# Side-chain mutations in a helical minibinder against a carbohydrate sulfotransferase

The site on this carbohydrate sulfotransferase poses a problem of mixed chemistry. Aromatic rings, methionines and cysteines form a largely nonpolar surface, bordered by lysines, acidic side chains and exposed backbone. A binder has to cover the nonpolar part while accommodating the polar groups around it. All structures and outcomes below are computed, with each effect inferred by comparing predicted complexes rather than measured.

Target sequence: MQSEKCCPKFDPAPWQEKRFDWHDKLFVKDHVFTLFYMPITFGRTVKRMLKKLEASDATCQDNMILSDHTSKWNMDLYMAVDKPLKDAENVTFNGHMLSKVYEGPYKDTGKWCNDFETFAGEHKLNINQWFMWYTTCPKCAKKYGKNYVAILGKTNYLL

Starting binder sequence: RLRLLALAFFGAYAAMAQRLVAIYQERRRRGGDDDDLDEELEELEEEMEEAKKSYFKEYMKYFKQ

The binder has 65 residues and two helices, of which the first supplies most of the interface. Each trial mutates the template, meaning the best design so far, and is judged against it.

## Trial 1: Gly11→Phe and Ala17→Pro

Together, Gly11→Phe and Ala17→Pro are predicted to impair binding severely. In the template's first helix, Gly11 only grazes target Tyr106 and Tyr134, while Ala17 rests against target Phe42 and Val46. The mutant cannot be placed reliably on the target. A ring may crowd position 11, and proline removes a helical backbone hydrogen bond, but this trial cannot separate the two effects.

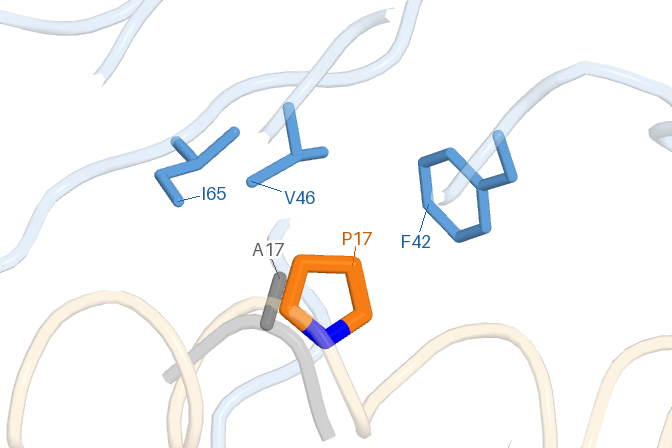
Ala17→Pro near target Phe42, Val46 and Ile65, with the old side chain in gray, the new one in orange and target residues in blue. In every panel, a dashed line is a polar contact in that particular model; a bond that most other predictions lack is treated as absent in the text.

## Trial 2: Arg19→Met and Glu26→Asp

With Arg19→Met and Glu26→Asp, predicted affinity is far lower. The template's Arg19 hydrogen-bonds to the backbone of target Lys5 and touches Cys137, although it lies near the like charge of Lys139. Binder Glu26 leans on target Lys5. Methionine cannot donate that hydrogen bond and aspartate has less reach, but the model yields no dependable complex, so the cause remains open.

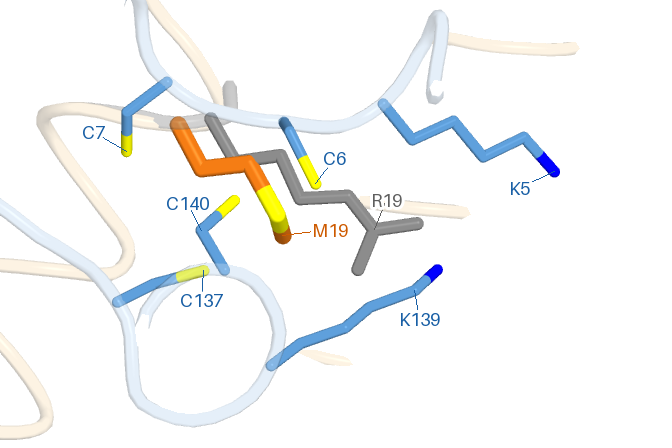
Arg19→Met with target Lys5, Cys137, Lys139 and neighboring cysteines.

## Trial 3: Gly11→Phe

Gly11→Phe alone makes the modelled interaction weaker. Glycine's faint contact with target Tyr106 and Tyr134 again gives way to an uncertain binding arrangement. The likely reason is that a phenyl ring needs more room than the helix leaves beside these tyrosines. The loss is milder than in trial 1, suggesting that Pro17 adds a penalty there.

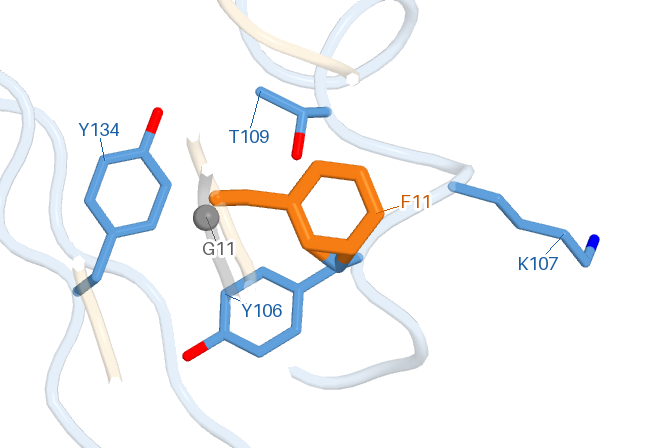
Gly11→Phe beside target Tyr106, Thr109 and Tyr134.

## Trial 4: Arg3→Gln and Glu45→Asp

Arg3→Gln with Glu45→Asp leaves predicted affinity about the same. Binder Gln3 keeps arginine's contact with target Tyr37 and adds a hydrogen bond to the His69 backbone. On the second helix, the shorter Asp45 retains the salt bridge to target Lys47 but no longer packs against it. These small gains and losses may offset each other, or may simply matter little. The template is unchanged.

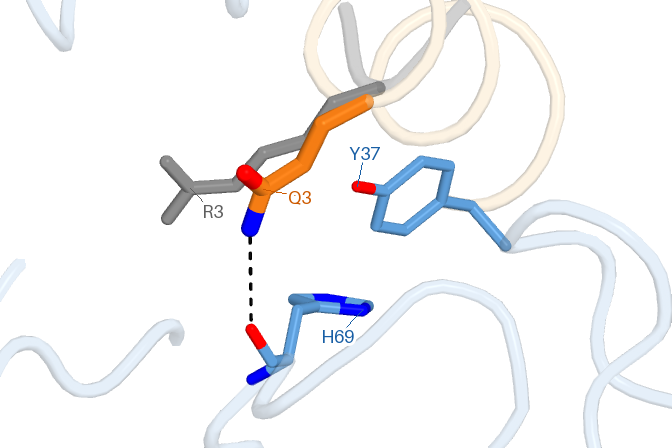
Arg3→Gln near target Tyr37 and His69.

## Trial 5: Tyr13→Leu and Ala15→Ile

The pair Tyr13→Leu and Ala15→Ile is predicted to destabilize the complex greatly. In the template, Tyr13 lies against target Phe42, and the methyl group of Ala15 sits among target Tyr134, Thr136 and Cys137. No credible arrangement emerges for the mutant. Losing the aromatic partner for Phe42 could be responsible, as could forcing a β-branched side chain into the space of an alanine.

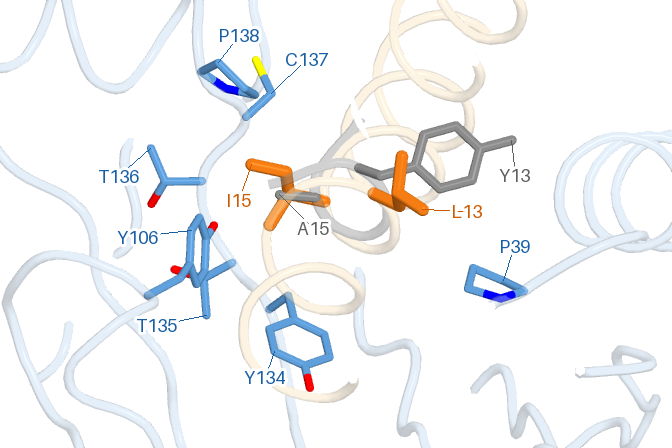
Tyr13→Leu and Ala15→Ile with target Pro39, Tyr106 and the stretch from Tyr134 to Pro138.

## Trial 6: Leu2→Phe

Predicted binding is essentially unchanged by Leu2→Phe. At the start of the first helix, leucine touches target Phe36 and Tyr37, whereas phenylalanine reaches only Tyr37. This end of the interface appears to accept either hydrophobic shape, and the template keeps leucine.

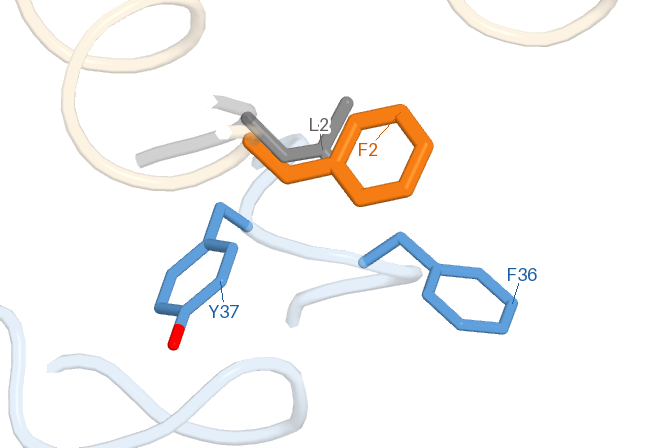
Leu2→Phe beside target Phe36 and Tyr37.

## Trial 7: Arg3→Lys

Arg3→Lys has no appreciable effect on the modelled interaction. Lysine preserves the positive charge and the packing on target Tyr37, and it also touches His69 and hydrogen-bonds to its backbone. As with glutamine, that bond brings no evident advantage, perhaps because it replaces bonds to water. Arginine stays.

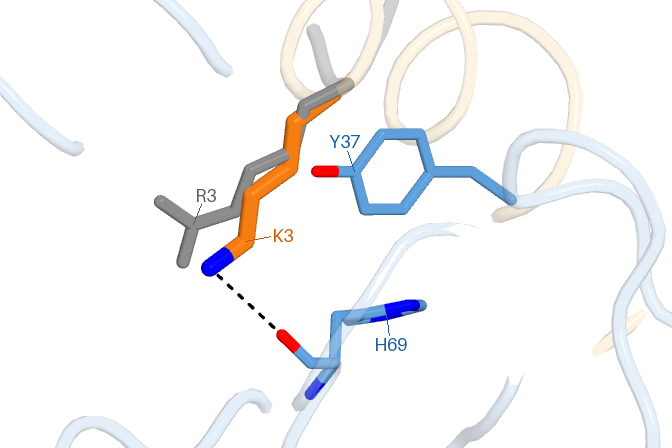
Arg3→Lys with target Tyr37 and His69.

## Trial 8: Ala12→Pro

Ala12→Pro is predicted to improve binding. Proline has the same target partners as alanine, Tyr106 and Pro138. Farther along the helix, binder Arg19, Leu20 and Tyr24 gain contacts with target Cys140, Val46 and Glu54, respectively, while binder Met16 leaves Pro138.

Proline usually disfavors the middle of a helix, and the contacts do not fully explain this result. Its ring may fit well against the target's tyrosine and proline, or it may subtly reposition the helix. Pro12 joins the template.

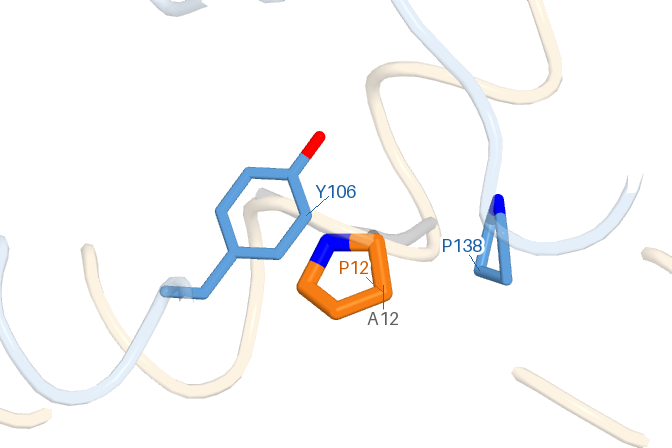
Ala12→Pro next to target Tyr106 and Pro138.

## Trial 9: Leu7→Met

The modelled interaction gets stronger with Leu7→Met. Both side chains contact target His69, Thr109 and Met132, so a change of partners is not the explanation. Methionine is unbranched and flexible and may follow this uneven surface more closely. Elsewhere, binder Ala6 and Phe10 gain target Met38 and His69, respectively, while binder Gln18 loses its contact with Cys7 and a hydrogen bond to the Tyr134 backbone. Met7 is carried forward.

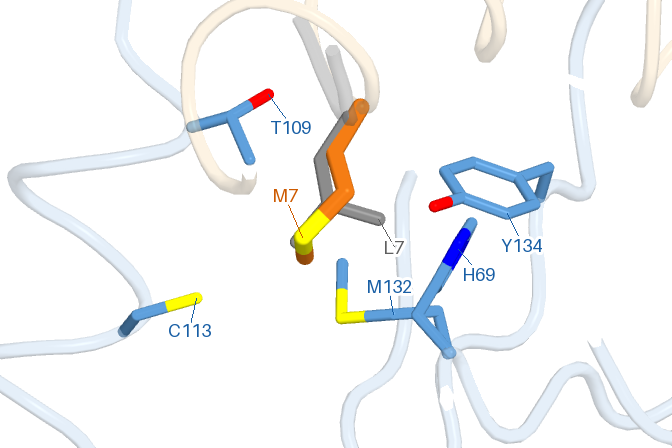
Leu7→Met among target His69, Thr109, Cys113, Met132 and Tyr134.

## Trial 10: Met60→Ile

Met60→Ile leaves predicted affinity where it was. Neither side chain makes a persistent contact with the target from this position late in the second helix. Exchanging one nonpolar residue for another therefore has little to act on, and methionine is retained.

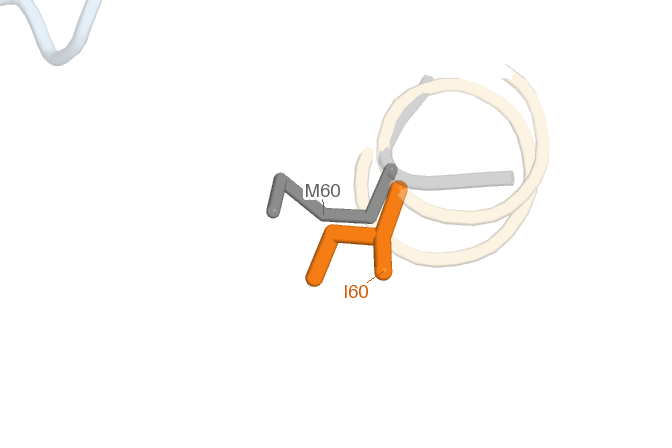
Met60→Ile, with no target residue near enough to be drawn.

## Trial 11: Leu4→Gln and Ala6→Trp

Combining Leu4→Gln with Ala6→Trp sharply lowers predicted affinity. Binder Leu4 covers target Gly110 and Cys113, but the polar glutamine keeps only Gly110. Binder Trp6, despite its size, finds only alanine's partners, target Tyr37 and Met38. Binder Leu2, Arg19 and Val21 also lose contacts with target Phe36, Cys137 and Asn63, respectively. Losses spread this widely suggest a displaced helix, though either mutation could be the cause.

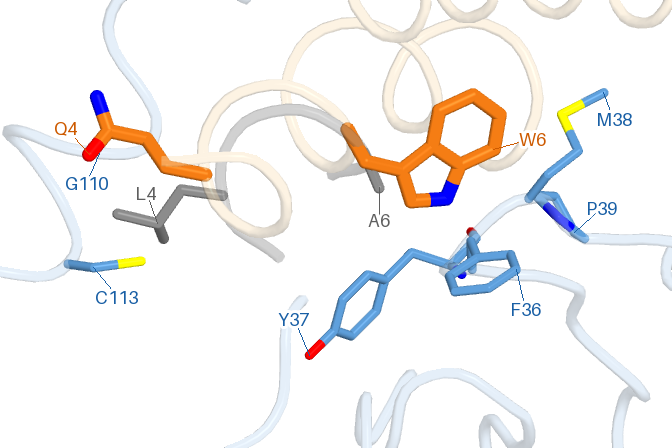
Leu4→Gln and Ala6→Trp with target Phe36, Tyr37, Met38, Gly110 and Cys113.

## Trial 12: Tyr13→Lys

Tyr13→Lys makes the modelled interaction much weaker. Tyrosine packs against target Phe42, which lysine hardly reaches. Binder Ala14 loses Phe42 as well, and binder Met16 separates from target Cys137. A flexible, charged chain is probably a poor replacement for a broad ring on this nonpolar surface. The loss in trial 5 is also consistent with a need for an aromatic residue here, although leucine is not tested alone.

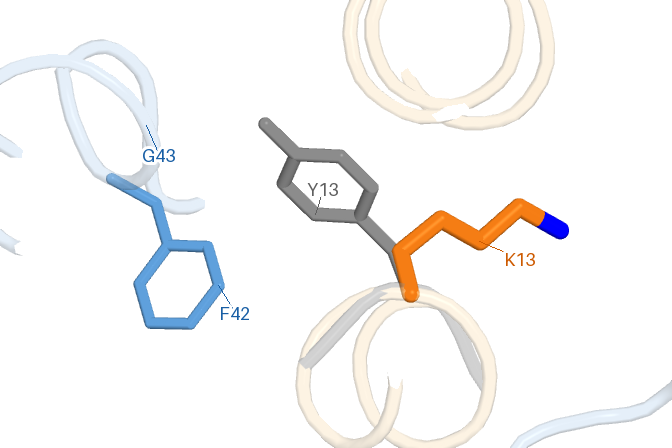
Tyr13→Lys near target Phe42 and Gly43.

## Trial 13: Ala14→Leu and Val21→Leu

Ala14→Leu together with Val21→Leu is predicted to stabilize the complex. Binder Leu14 keeps alanine's contacts with target Phe42 and Tyr134 and extends to Pro39 and Met75. Binder Leu21 meets the same target residues as valine: Leu50, Cys60 and Asn63. Nearby, binder Phe10 exchanges target Phe42 for Met38, and binder Tyr13 gains Pro39.

The larger side chains plausibly fill spare nonpolar space, and leucine also favors a helix more than valine does. Their separate contributions are unknown, and both enter the template.

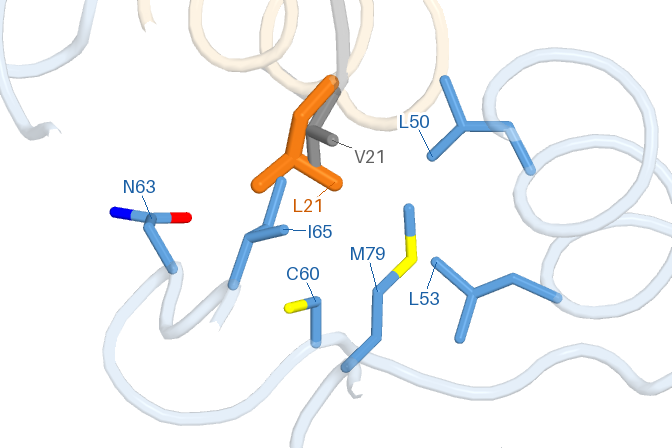
Val21→Leu among target Leu50, Leu53, Cys60, Asn63 and Ile65.

## Trial 14: Arg3→Lys

On the updated template, Arg3→Lys produces no real shift in predicted binding. Arginine now touches both target Tyr37 and His69. Lysine does the same and adds the hydrogen bond to the His69 backbone. The two long basic side chains appear interchangeable, and the template is kept.

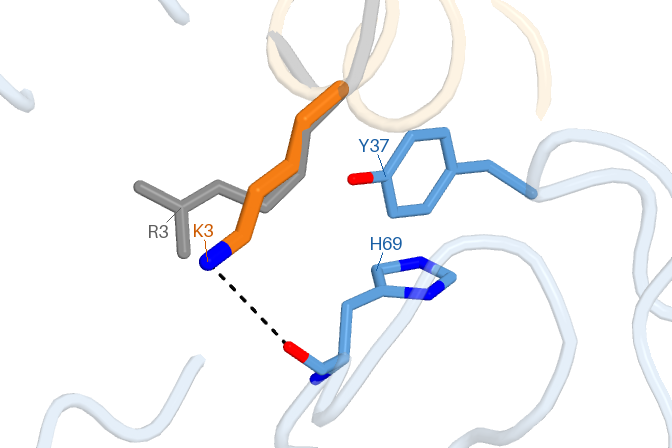
Arg3→Lys beside target Tyr37 and His69.

## Trial 15: Arg19→Glu

Predicted affinity is about the same after Arg19→Glu. The template's arginine hydrogen-bonds to the backbone of target Ser3 and Lys5 and lies across Cys6, Cys7, Cys137 and Cys140, close to the positive Lys139. Glutamate forms a salt bridge with Lys139 but gives up the hydrogen bonds and, among the cysteines, keeps only Cys137.

Better charge matching seems to balance the lost contacts. Arginine is thus replaceable in this template, which cautions against blaming trial 2 on its loss alone. The mutation is not adopted.

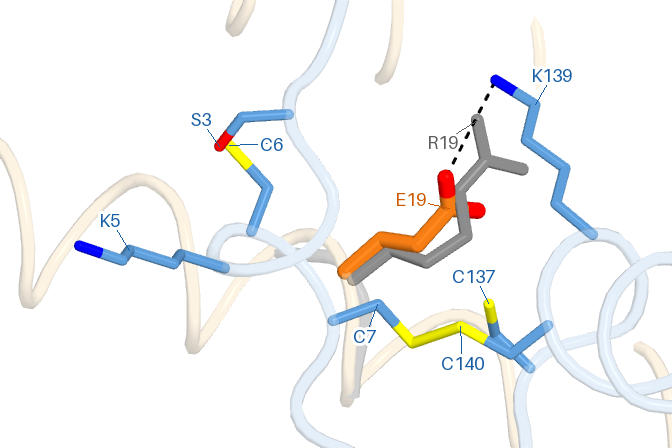
Arg19→Glu with target Ser3, Lys5, Lys139 and the surrounding cysteines.

## Trial 16: Gly11→Ala

With Gly11→Ala, the modelled interaction gets neither stronger nor weaker. The added methyl group settles against target Tyr106 and Tyr134, which glycine only brushes. Taken with the phenylalanine result on the starting design, this suggests room for a methyl group but not a ring. Glycine remains in the template.

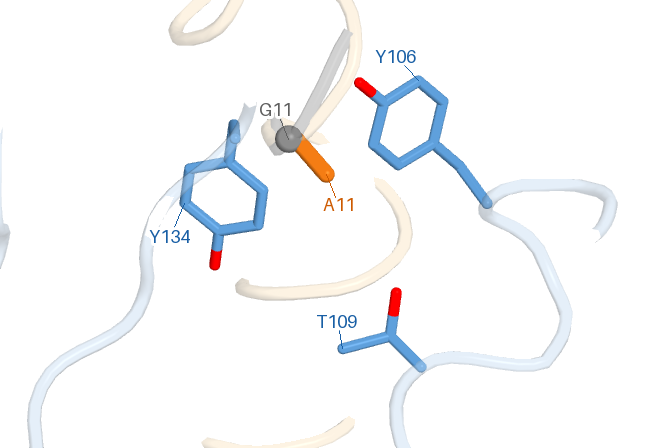
Gly11→Ala near target Tyr106, Thr109 and Tyr134.

## Trial 17: Arg27→Lys

Arg27→Lys makes little difference to predicted binding. Near the end of the first helix, arginine forms a salt bridge with target Glu54, whereas lysine holds no lasting contact. Binder Arg28 also loses its hydrogen bond to the backbone of target Ala58. These polar links at the rim probably contribute little because water competes for them. The template keeps arginine.

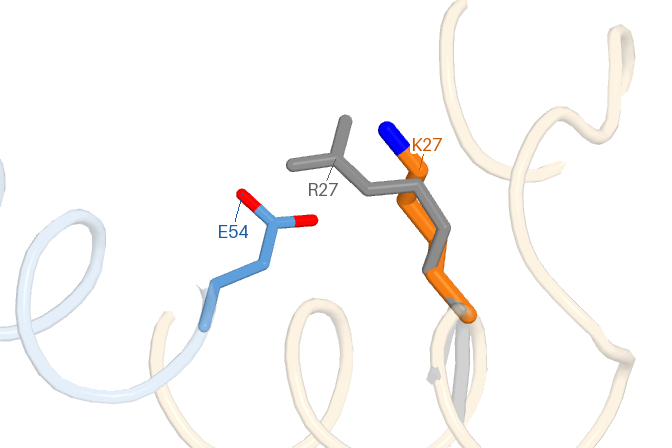
Arg27→Lys near target Glu54.

## Trial 18: Arg3→Lys and Gly11→Ala

Applied together, Arg3→Lys and Gly11→Ala leave the predicted stability of the complex much as it was. Binder Ala11 again contacts target Tyr106 and Tyr134. Binder Lys3 keeps target Tyr37 but loses arginine's contact with His69, so its backbone hydrogen bond from earlier trials is not a constant feature. Each mutation is neutral alone, and the pair is not carried forward.

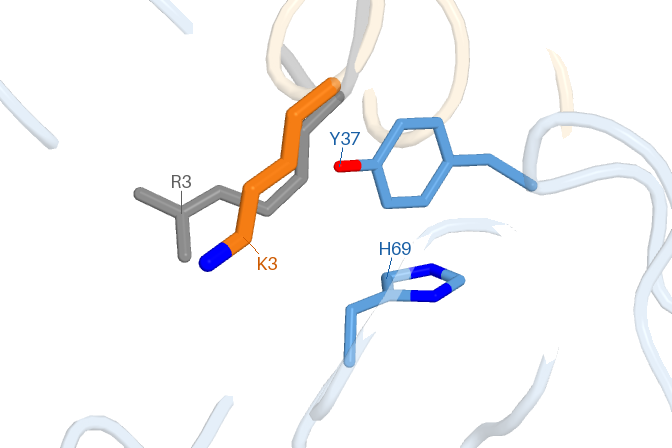
Arg3→Lys with target Tyr37 and His69.

## Trial 19: Ala22→His

The modelled interaction is largely unaffected by Ala22→His. Alanine lies at the margin of contact with target Cys6 and Pro8, while the histidine ring packs against Cys7 and Pro8. Meanwhile, binder Arg19 loses target Cys7 and binder Tyr24 loses Glu54. The ring appears to redistribute contacts without a net benefit, and alanine is retained.

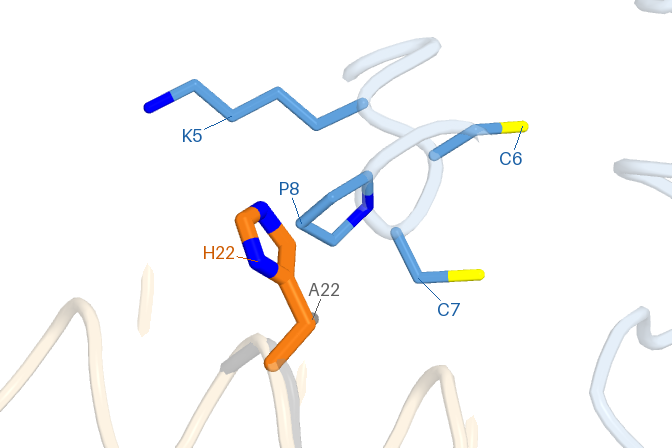
Ala22→His beside target Lys5, Cys6, Cys7 and Pro8.

## The final design

The best design is the template from trial 13, carrying Leu7→Met, Ala12→Pro, Ala14→Leu and Val21→Leu. Its predicted binding is far stronger than that of the starting design, and its interface is modelled with confidence.

Final binder sequence: RLRLLAMAFFGPYLAMAQRLLAIYQERRRRGGDDDDLDEELEELEEEMEEAKKSYFKEYMKYFKQ

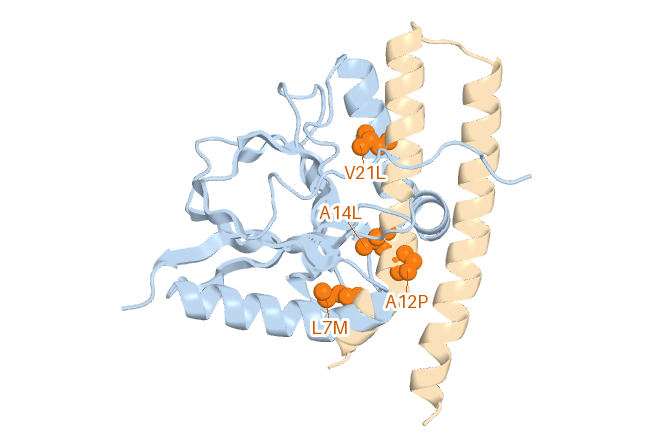
The whole final complex, with the target in pale blue, the binder in pale orange and side chains that differ from the start as orange spheres.

## What this target wants from a binder

The predictions favor closely fitted, mostly nonpolar side chains along the middle of the binder's first helix. They prefer flexible methionine at position 7, against target His69, Thr109 and Met132, and proline at 12, against Tyr106 and Pro138. They support an aromatic ring at 13, on target Phe42. Leucines at 14 and 21 are favored as a pair, the first reaching target Pro39, Phe42, Met75 and Tyr134, and the second Leu50, Cys60 and Asn63. On the second helix, binder Phe56, Tyr59 and Phe63 cover the region from target Phe36 to Ile40, although their importance is untested.

The periphery is more permissive. The tested alternatives at binder positions 2, 3, 22, 27, 45 and 60 leave predicted affinity about the same, as does glutamate at 19. An added hydrogen bond or salt bridge does not by itself signal a better design.

The predictions argue for keeping binder position 11 as small as glycine or alanine and for avoiding lysine at 13. Gln4 with Trp6, Leu13 with Ile15, Met19 with Asp26, and Phe11 with Pro17 are all strongly disfavored as pairs. The cautious choice is therefore to keep position 4 hydrophobic and positions 6, 15 and 17 small, and to add nonpolar bulk only where the target leaves room for it.